A methionine on a helix of this FAS1 domain-containing protein has four binder side chains gathered around it: two leucines, a valine and a lysine. They belong to a 64-residue minibinder that lays two helices across a surface of mixed hydrophobic and charged residues.

Target sequence: MMKFFLSLLLVGASLSAKADNIVNVASNAGNFNTLLKAAVESGLANTLSEDGPFTVFAPTDSAFEKLPDEVIISLLKKENKDKLVSILKFHVIAGNYPSDKLPLLPLKTLNGQDVKFKVDDGDIFINGAKVLKANIKASNGIIHVIDGVLTPPKTISEASAKGIIVRGIQMGVPQFNHGNHSACADIYEISLRSLLMLPDAKLSEVNRKLVSKSLLRLSEMDSSTEKAWEARSTFDKLMLSEL

Starting binder: NEIREKVDKTKAIVKRLEKEIYDDIENSDDDEEEIDEKKSFLLNKVLFYMEKLEKEYDDYDKSQ

The predicted pose of the binder on its target:
């Protein structure tokens, strides 16, 4: 009475005879050993065995060999499991996306960040990795084989005070040197505000007060040149301290 | 001029987002962990817009 009768829409012959999900298709291909080991260790293999549909950008074992040894060693450390999961989820999109739909728009991955596509001379590239073989069908989705490992842009969990400061300086200095002092000052202000958004473990209370005081002084200044120098002085103090 | 306009838009977006999130924090009975989550969400959005602006720098330099 409370049981559902699903036997009439059973695709059992297809599912039981030939239904290979993404994990099984990749396993049978034989050249995704590093990807599959990482997917099992991260728990992503269980997710990819569900109903989907999923689109997976699958790096070959050769693609993993292009990574520097330092990167591979770091990702395999137990303390970096969350980074490994984030990287692997960056290779997966919810939904069914054959190759002719990929170049039309950026797509959000399971790690929450977008991947971008480019077509060059009939070849499809995803964040710079070339699609070697497209449209491999599985029971729960599609696999596209790629020649490089996709590395996500730095996430908030990887953000650091040093990283925010270095990026701000790298973006601002060229603007200042070309006479665009207001653009430099605004970039530096955004960077100062970003520092206050860090969790307590990533920026000390003393350094938070330095940033807050700097932002207050900026709000009292009229000159973009003075604002840029004040913010840069604050960056230099922070870089000398134990952030 | 085009870079300066994009920086102005980015700063305006950041200030709007900052106001919305901090107003929500101030008006809520959030504990410390919930506040950190909202600030982390805000930071992730700001870093996204800064990355977008940085890529437009690179494109502009190549066009010069």
């Amino acid at each position: 009475m409370m049981k559902f009768f699903l036997s009439l829409l059973l695709v059992g012959a297809s599912l039981s005879a030939k239904a290979d999900n993404i994990v099984n298709v990749a396993s049978n291909a034989g050249n995704f050993n590093t990807l599959l080991k990482a997917a099992v260790e991260s728990g992503l293999a269980n997710t990819l065995s569900e109903d989907g549909p999923f689109t997976v950008f699958a790096p070959t074992d050769s693609a993993f060999e292009k990574l520097p040894d330092e990167v591979i060693i770091s990702l395999l450390k137990k303390e970096n499991k969350d980074k490994l999961v984030s990287i692997l989820k960056f290779h997966v999109i919810a939904g069914n996306y054959p190759s002719d739909k990929l170049p039309l728009l950026p797509l959000k991955t399971l790690n929450g960040q977008d991947v971008k596509f480019k077509v060059d001379d009939g070849d499809i590239f995803i964040n710079g990795a070339k699609v070697l073989k497209a449209n491999i069908k599985a029971s729960n989705g599609i696999i596209h084989v790629i020649d490089g490992v996709l590395t996500p842009p730095k996430t908030i969990s990887e953000a650091s005070a040093k990283g925010i400061i270095v990026r701000g300086i790298q973006m601002g200095v060229p603007q200042f040197n070309h006479g665009n002092h207001s653009a430099c000052a605004d970039i530096y202000e955004i960077s100062l505000r970003s520092l206050l958004m860090l969790p307590d473990a990533k920026l000390s209370e003393v350094n938070r007060k330095l940033v807050s005081k700097s932002l207050l002084r900026l709000s009292e200044m009229d000159s973009s040149t003075e604002k840029a120098w004040e913010a840069r002085s604050t960056f230099d103090k922070l870089m000398l301290s134990e952030l | 001029n085009e870079i300066r306009e994009k920086v102005d838009k980015t700063k305006a977006i950041v200030k709007r987002l900052e106001k919305e999130i901090y107003d929500d924090i101030e008006n809520s009975d959030d504990d410390e962990e919930e506040i950190d989550e909202k600030k982390s969400f805000l930071l992730n959005k700001v870093l996204f817009y800064m990355e977008k602006l940085e890529k437009e720098y690179d494109d502009y330099d190549k066009s010069q």

Every structure and outcome here comes from computation, with no affinity measured. Each mutant is compared with the parent, the best design so far. Residues numbered up to 64 are the binder's, and those above 100, like that methionine, M197, are the target's.

## S40->F + L53->R

On the binder's second helix, S40 rests against the target's I156, and L53 against M171. Is it true that S40->F + L53->R would leave binding unaffected?

Prediction: No, binding would drop sharply.

No reliable bound arrangement emerges. Phenylalanine may crowd I156, or arginine's charge may suit M171 poorly, but the two effects cannot be separated.

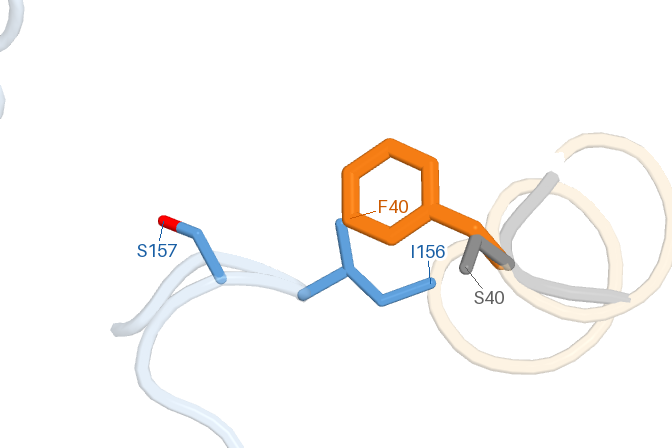
S40->F overlaid on the parent's pose near target I156 and S157, with the old side chain gray, the new one orange and target residues blue. These views use one predicted model apiece and draw its polar contacts as dashes; the text counts only contacts that most of the models share.

## N44->K

The binder's N44 also lies against I156. Suppose N44->K were present. Would this be a poorer binder?

Prediction: No, about as good as before.

Lysine finds no lasting partner, suggesting that the asparagine's contact is dispensable. The parent stays.

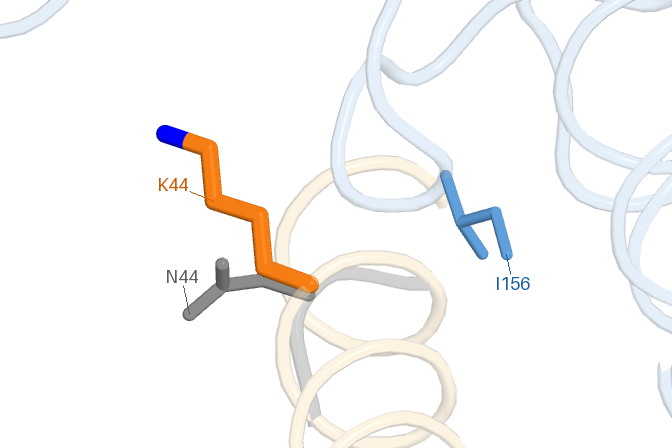
N44->K beside target I156.

## L43->V

L43 nestles among the target's I156, S194, M197 and L198. Could L43->V cost the binder some of its grip?

Prediction: Yes, the grip loosens greatly.

The binder can no longer be placed with confidence. Valine is hydrophobic too, but one carbon shorter, and probably cannot reach far enough into this patch.

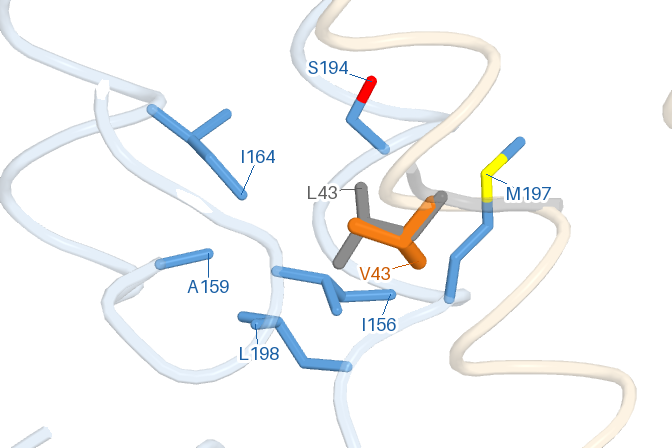
L43->V overlaid on the parent's pose among target I156, S194, M197 and L198.

## R4->K

On the first helix, R4 hydrogen-bonds to the target's S182. Is binding lost with R4->K?

Prediction: No, it's preserved.

Lysine keeps the positive charge but only grazes S182, so arginine's hydrogen bond seems to add little. The replacement is not kept.

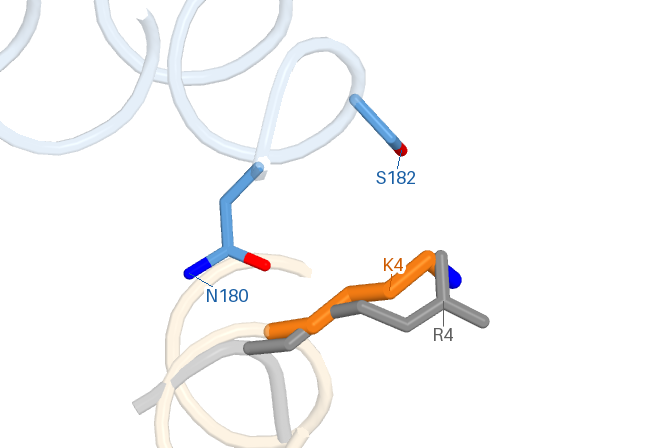
R4->K near target N180 and S182.

## R4->Q

Glutamine offers S182 a neutral partner in place of the same arginine. Does R4->Q impair binding?

Prediction: No, it improves binding.

Q4 hydrogen-bonds to S182, D186 and the backbone of A183, and sits snugly against S182 and A183. Its shorter side chain, able to both donate and accept hydrogen bonds, probably fits here better than arginine or lysine. This mutant becomes the parent.

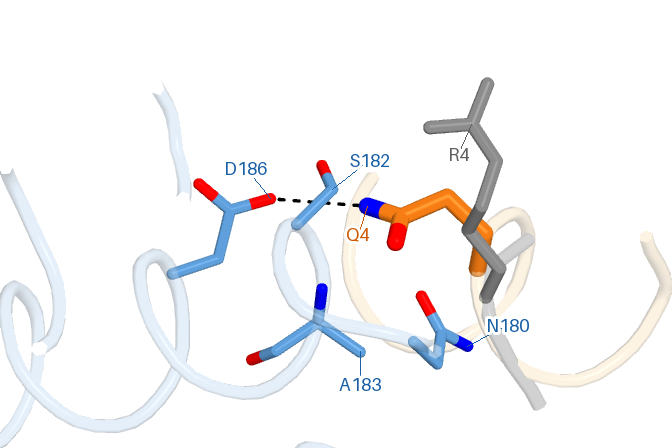
R4->Q with target N180, S182, A183 and D186.

## E18->F

The parent's E18 leans on the target's R193 and M197, forming a salt bridge with the arginine. Is it true that E18->F would leave binding unaffected?

Prediction: No, binding would fall steeply.

Phenylalanine touches both residues, but the salt bridge is gone and the binder shifts. Packing apparently cannot stand in for the charge pair.

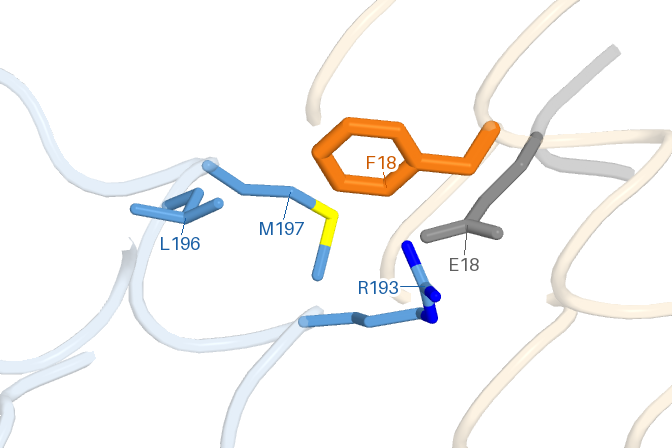
E18->F near target R193, L196 and M197.

## E18->M

Suppose E18->M put a flexible, uncharged chain in place of R193's salt-bridge partner. Would this be a poorer binder?

Prediction: Yes, a far poorer one.

The complex has no dependable pose. Since methionine is slimmer than phenylalanine, the missing charge looks a likelier cause than bulk.

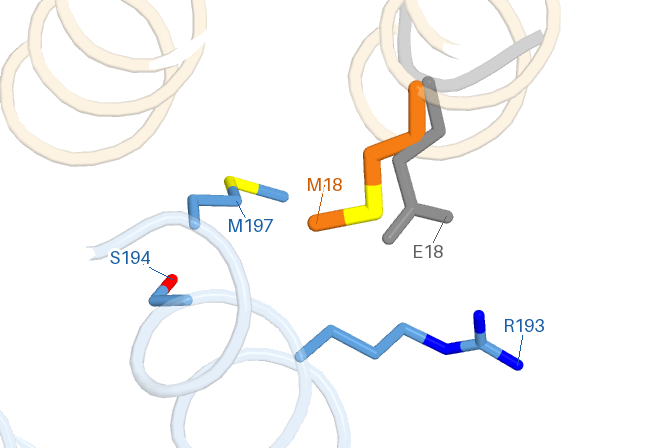
E18->M overlaid on the parent's pose near target R193, S194 and M197.

## V7->H + Y57->S

V7 contacts the target's A183 and D186, while Y57 lies against M171, Q175 and I187. Could V7->H + Y57->S cost the binder some grip?

Prediction: Yes, the grip loosens severely.

The binder's placement becomes uncertain. Histidine may be too large or polar for valine's spot, and serine gives up the ring's packing; either or both could be responsible.

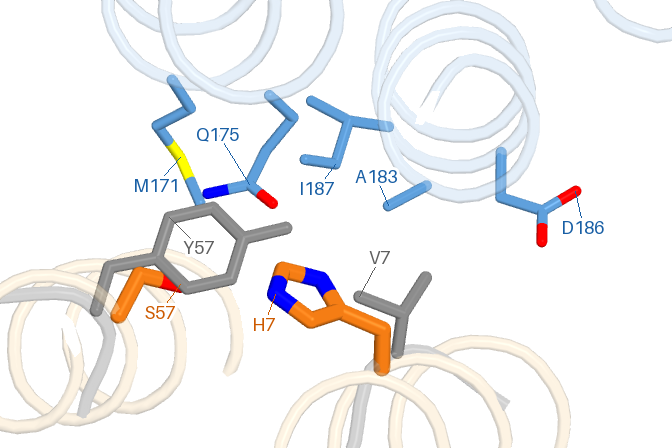
V7->H + Y57->S overlaid on the parent's pose with target M171, Q175, A183, D186 and I187.

## K15->L + I21->L

Neither K15 nor I21 touches the target consistently in this parent. Is binding lost with K15->L + I21->L?

Prediction: No, it's gained.

L15 settles against R193, while L21 has no regular partner. Elsewhere, V7 picks up I187 and K11 picks up I190. Leucine 15 may help by offering the arginine a nonpolar neighbor instead of another positive charge, though neither replacement is tested alone. Both pass into the new parent.

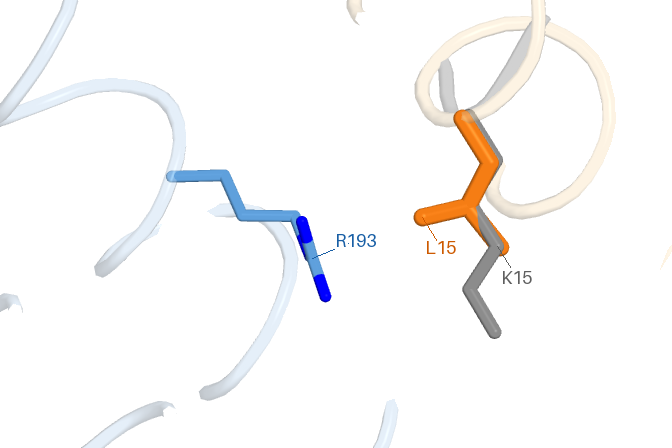
K15->L beside target R193, with the old binder overlaid on the new pose.

## L43->Q

L43 now sits against S194, M197 and L198. Does L43->Q impair binding?

Prediction: Yes, binding is badly impaired.

Glutamine hydrogen-bonds to S194 and still meets M197, but loses L198. One polar bond apparently does not repay putting an amide into a largely oily patch. Taken with valine, this suggests that both reach and hydrophobicity matter.

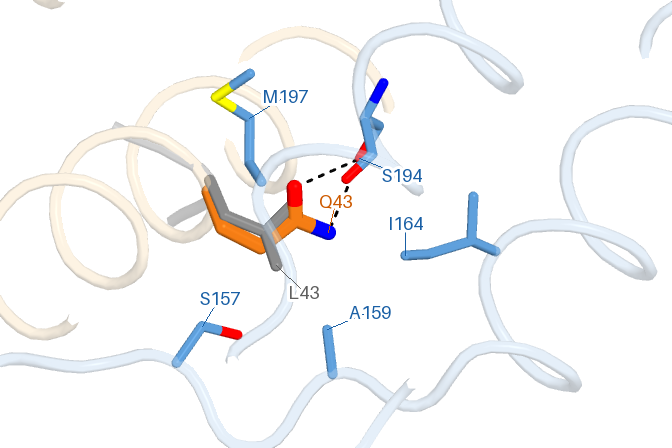
L43->Q near target A159, I164, S194 and M197, with the old binder overlaid on the new pose.

## F48->H

The binder's F48 has no persistent contact with the target. Is it true that F48->H would leave binding unaffected?

Prediction: Yes, essentially unaffected.

Histidine is equally unengaged, as expected of a position outside the interface. The parent keeps F48.

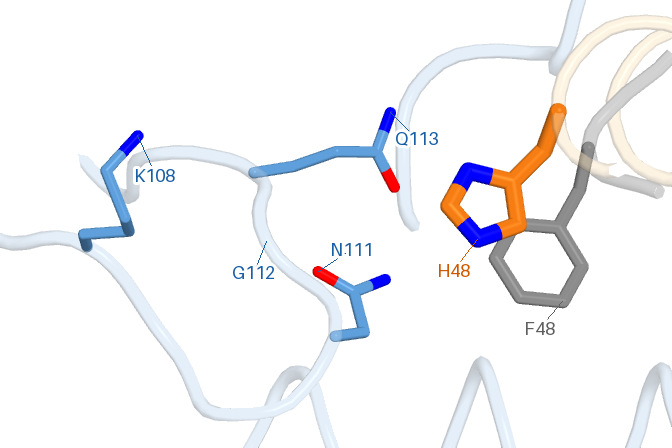
F48->H with target K108, N111, G112 and Q113.

## L47->T

L47 only brushes the target's A159, I164 and R167. Suppose L47->T were present. Would binding be poorer?

Prediction: No, about as good as before.

Threonine just skims R167, and the neighboring L43 adds contacts with S157 and A159. There was probably little packing to lose. The parent is unchanged.

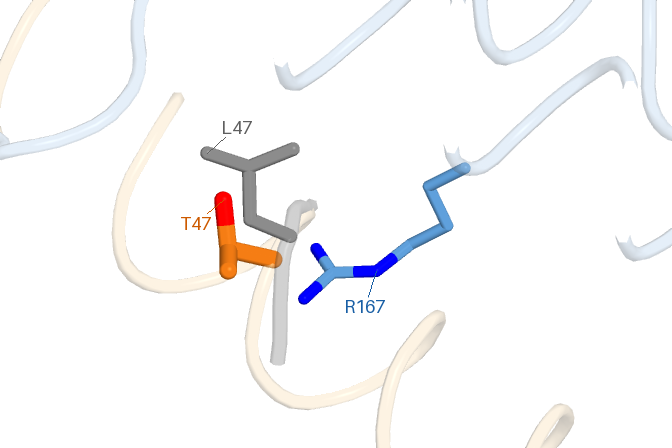
L47->T beside target R167, with the old binder overlaid on the new pose.

## E18->L

E18 still rests on R193 and pairs with its charge. Could E18->L cost the binder some grip?

Prediction: Yes, a great deal of it.

No convincing pose is found. Leucine, like phenylalanine and methionine, cannot form a salt bridge, which plausibly explains all three results.

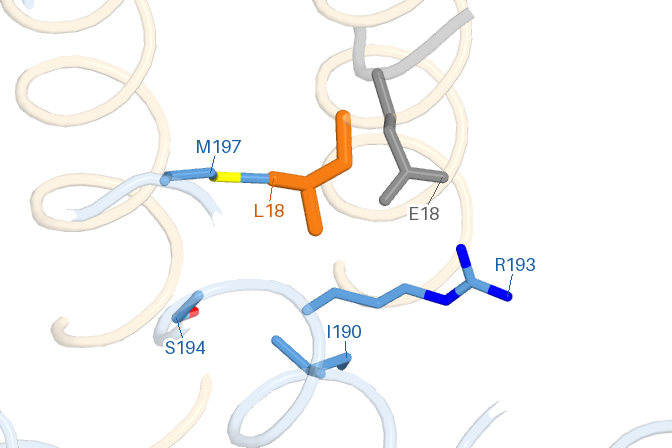
E18->L overlaid on the parent's pose near target I190, R193, S194 and M197.

## Y57->I

In the current parent, Y57 no longer makes stable contact with the target. Is binding lost with Y57->I?

Prediction: No, it's gained.

Isoleucine touches Q175 and I187 only lightly, too little to explain the gain. Elsewhere, N1 hydrogen-bonds to N180, Q4 regains its bond to S182, and V14 meets I190, so the smaller side chain may let the first helix seat better. This mutant becomes the parent.

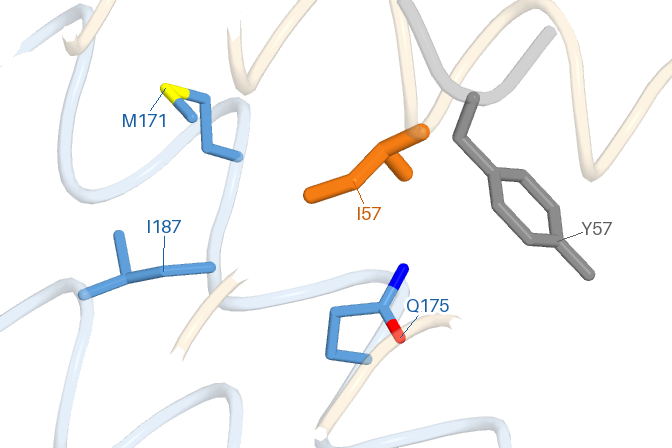
Y57->I near target M171, Q175 and I187, with the old binder overlaid on the new pose.

## D36->W + E51->D

D36 touches the target's P199, close to the like-charged D200, while E51 lies along R167 and forms a salt bridge with it. Does D36->W + E51->D impair binding?

Prediction: No; binding is left intact.

The binder shifts. W36 keeps the P199 contact without the charge repulsion, and D51 keeps the salt bridge but loses the packing. The effects may be small or may cancel. Neither replacement is carried forward.

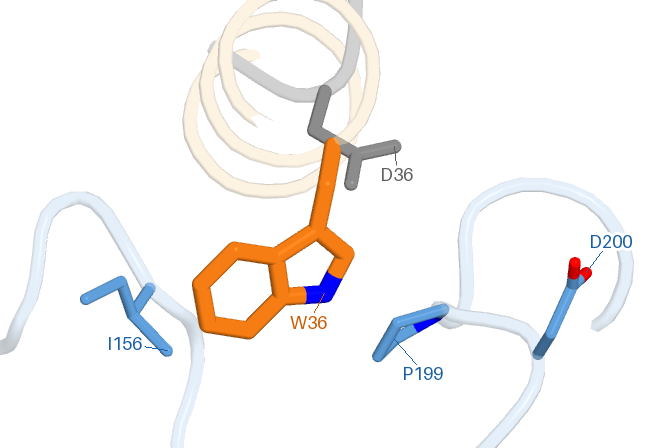
D36->W near target I156, P199 and D200.

## What this target wants

The best design carries R4->Q + K15->L + I21->L + Y57->I. It is predicted to bind far better than the start, with a confidently modelled interface.

Final binder: NEIQEKVDKTKAIVLRLEKELYDDIENSDDDEEEIDEKKSFLLNKVLFYMEKLEKEIDDYDKSQ

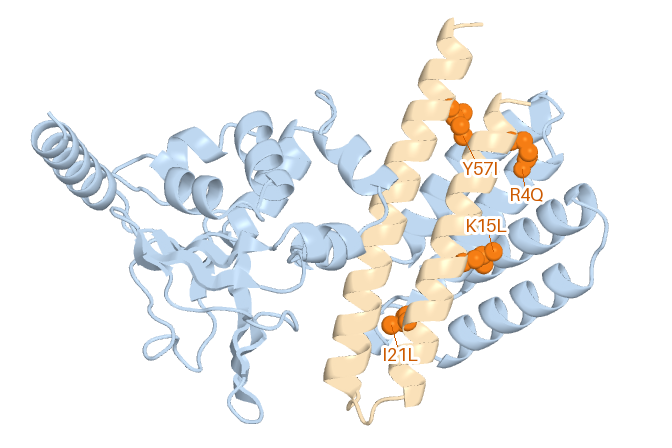
The whole final complex, with the target pale blue, the binder pale orange and side chains that differ from the start as orange spheres.

The predictions most clearly favor two binder anchors: leucine at 43, reaching the target's S194, M197 and L198, and glutamate at 18, paired with R193. They also favor glutamine at 4 for hydrogen bonds around S182, A183 and D186, isoleucine over tyrosine at 57, and leucines at 15 and 21 as a pair. The best model retains L42 and V46 against M197 and M50 against M171 and I190, though these positions go untested.

Positions 44, 47 and 48 tolerate the replacements tried, as do 36 and 51 together. The predictions argue against shortening L43, making it polar, or trading E18's charge for a hydrophobic side chain. They also disfavor S40->F + L53->R and V7->H + Y57->S, although those warnings apply only to the pairs.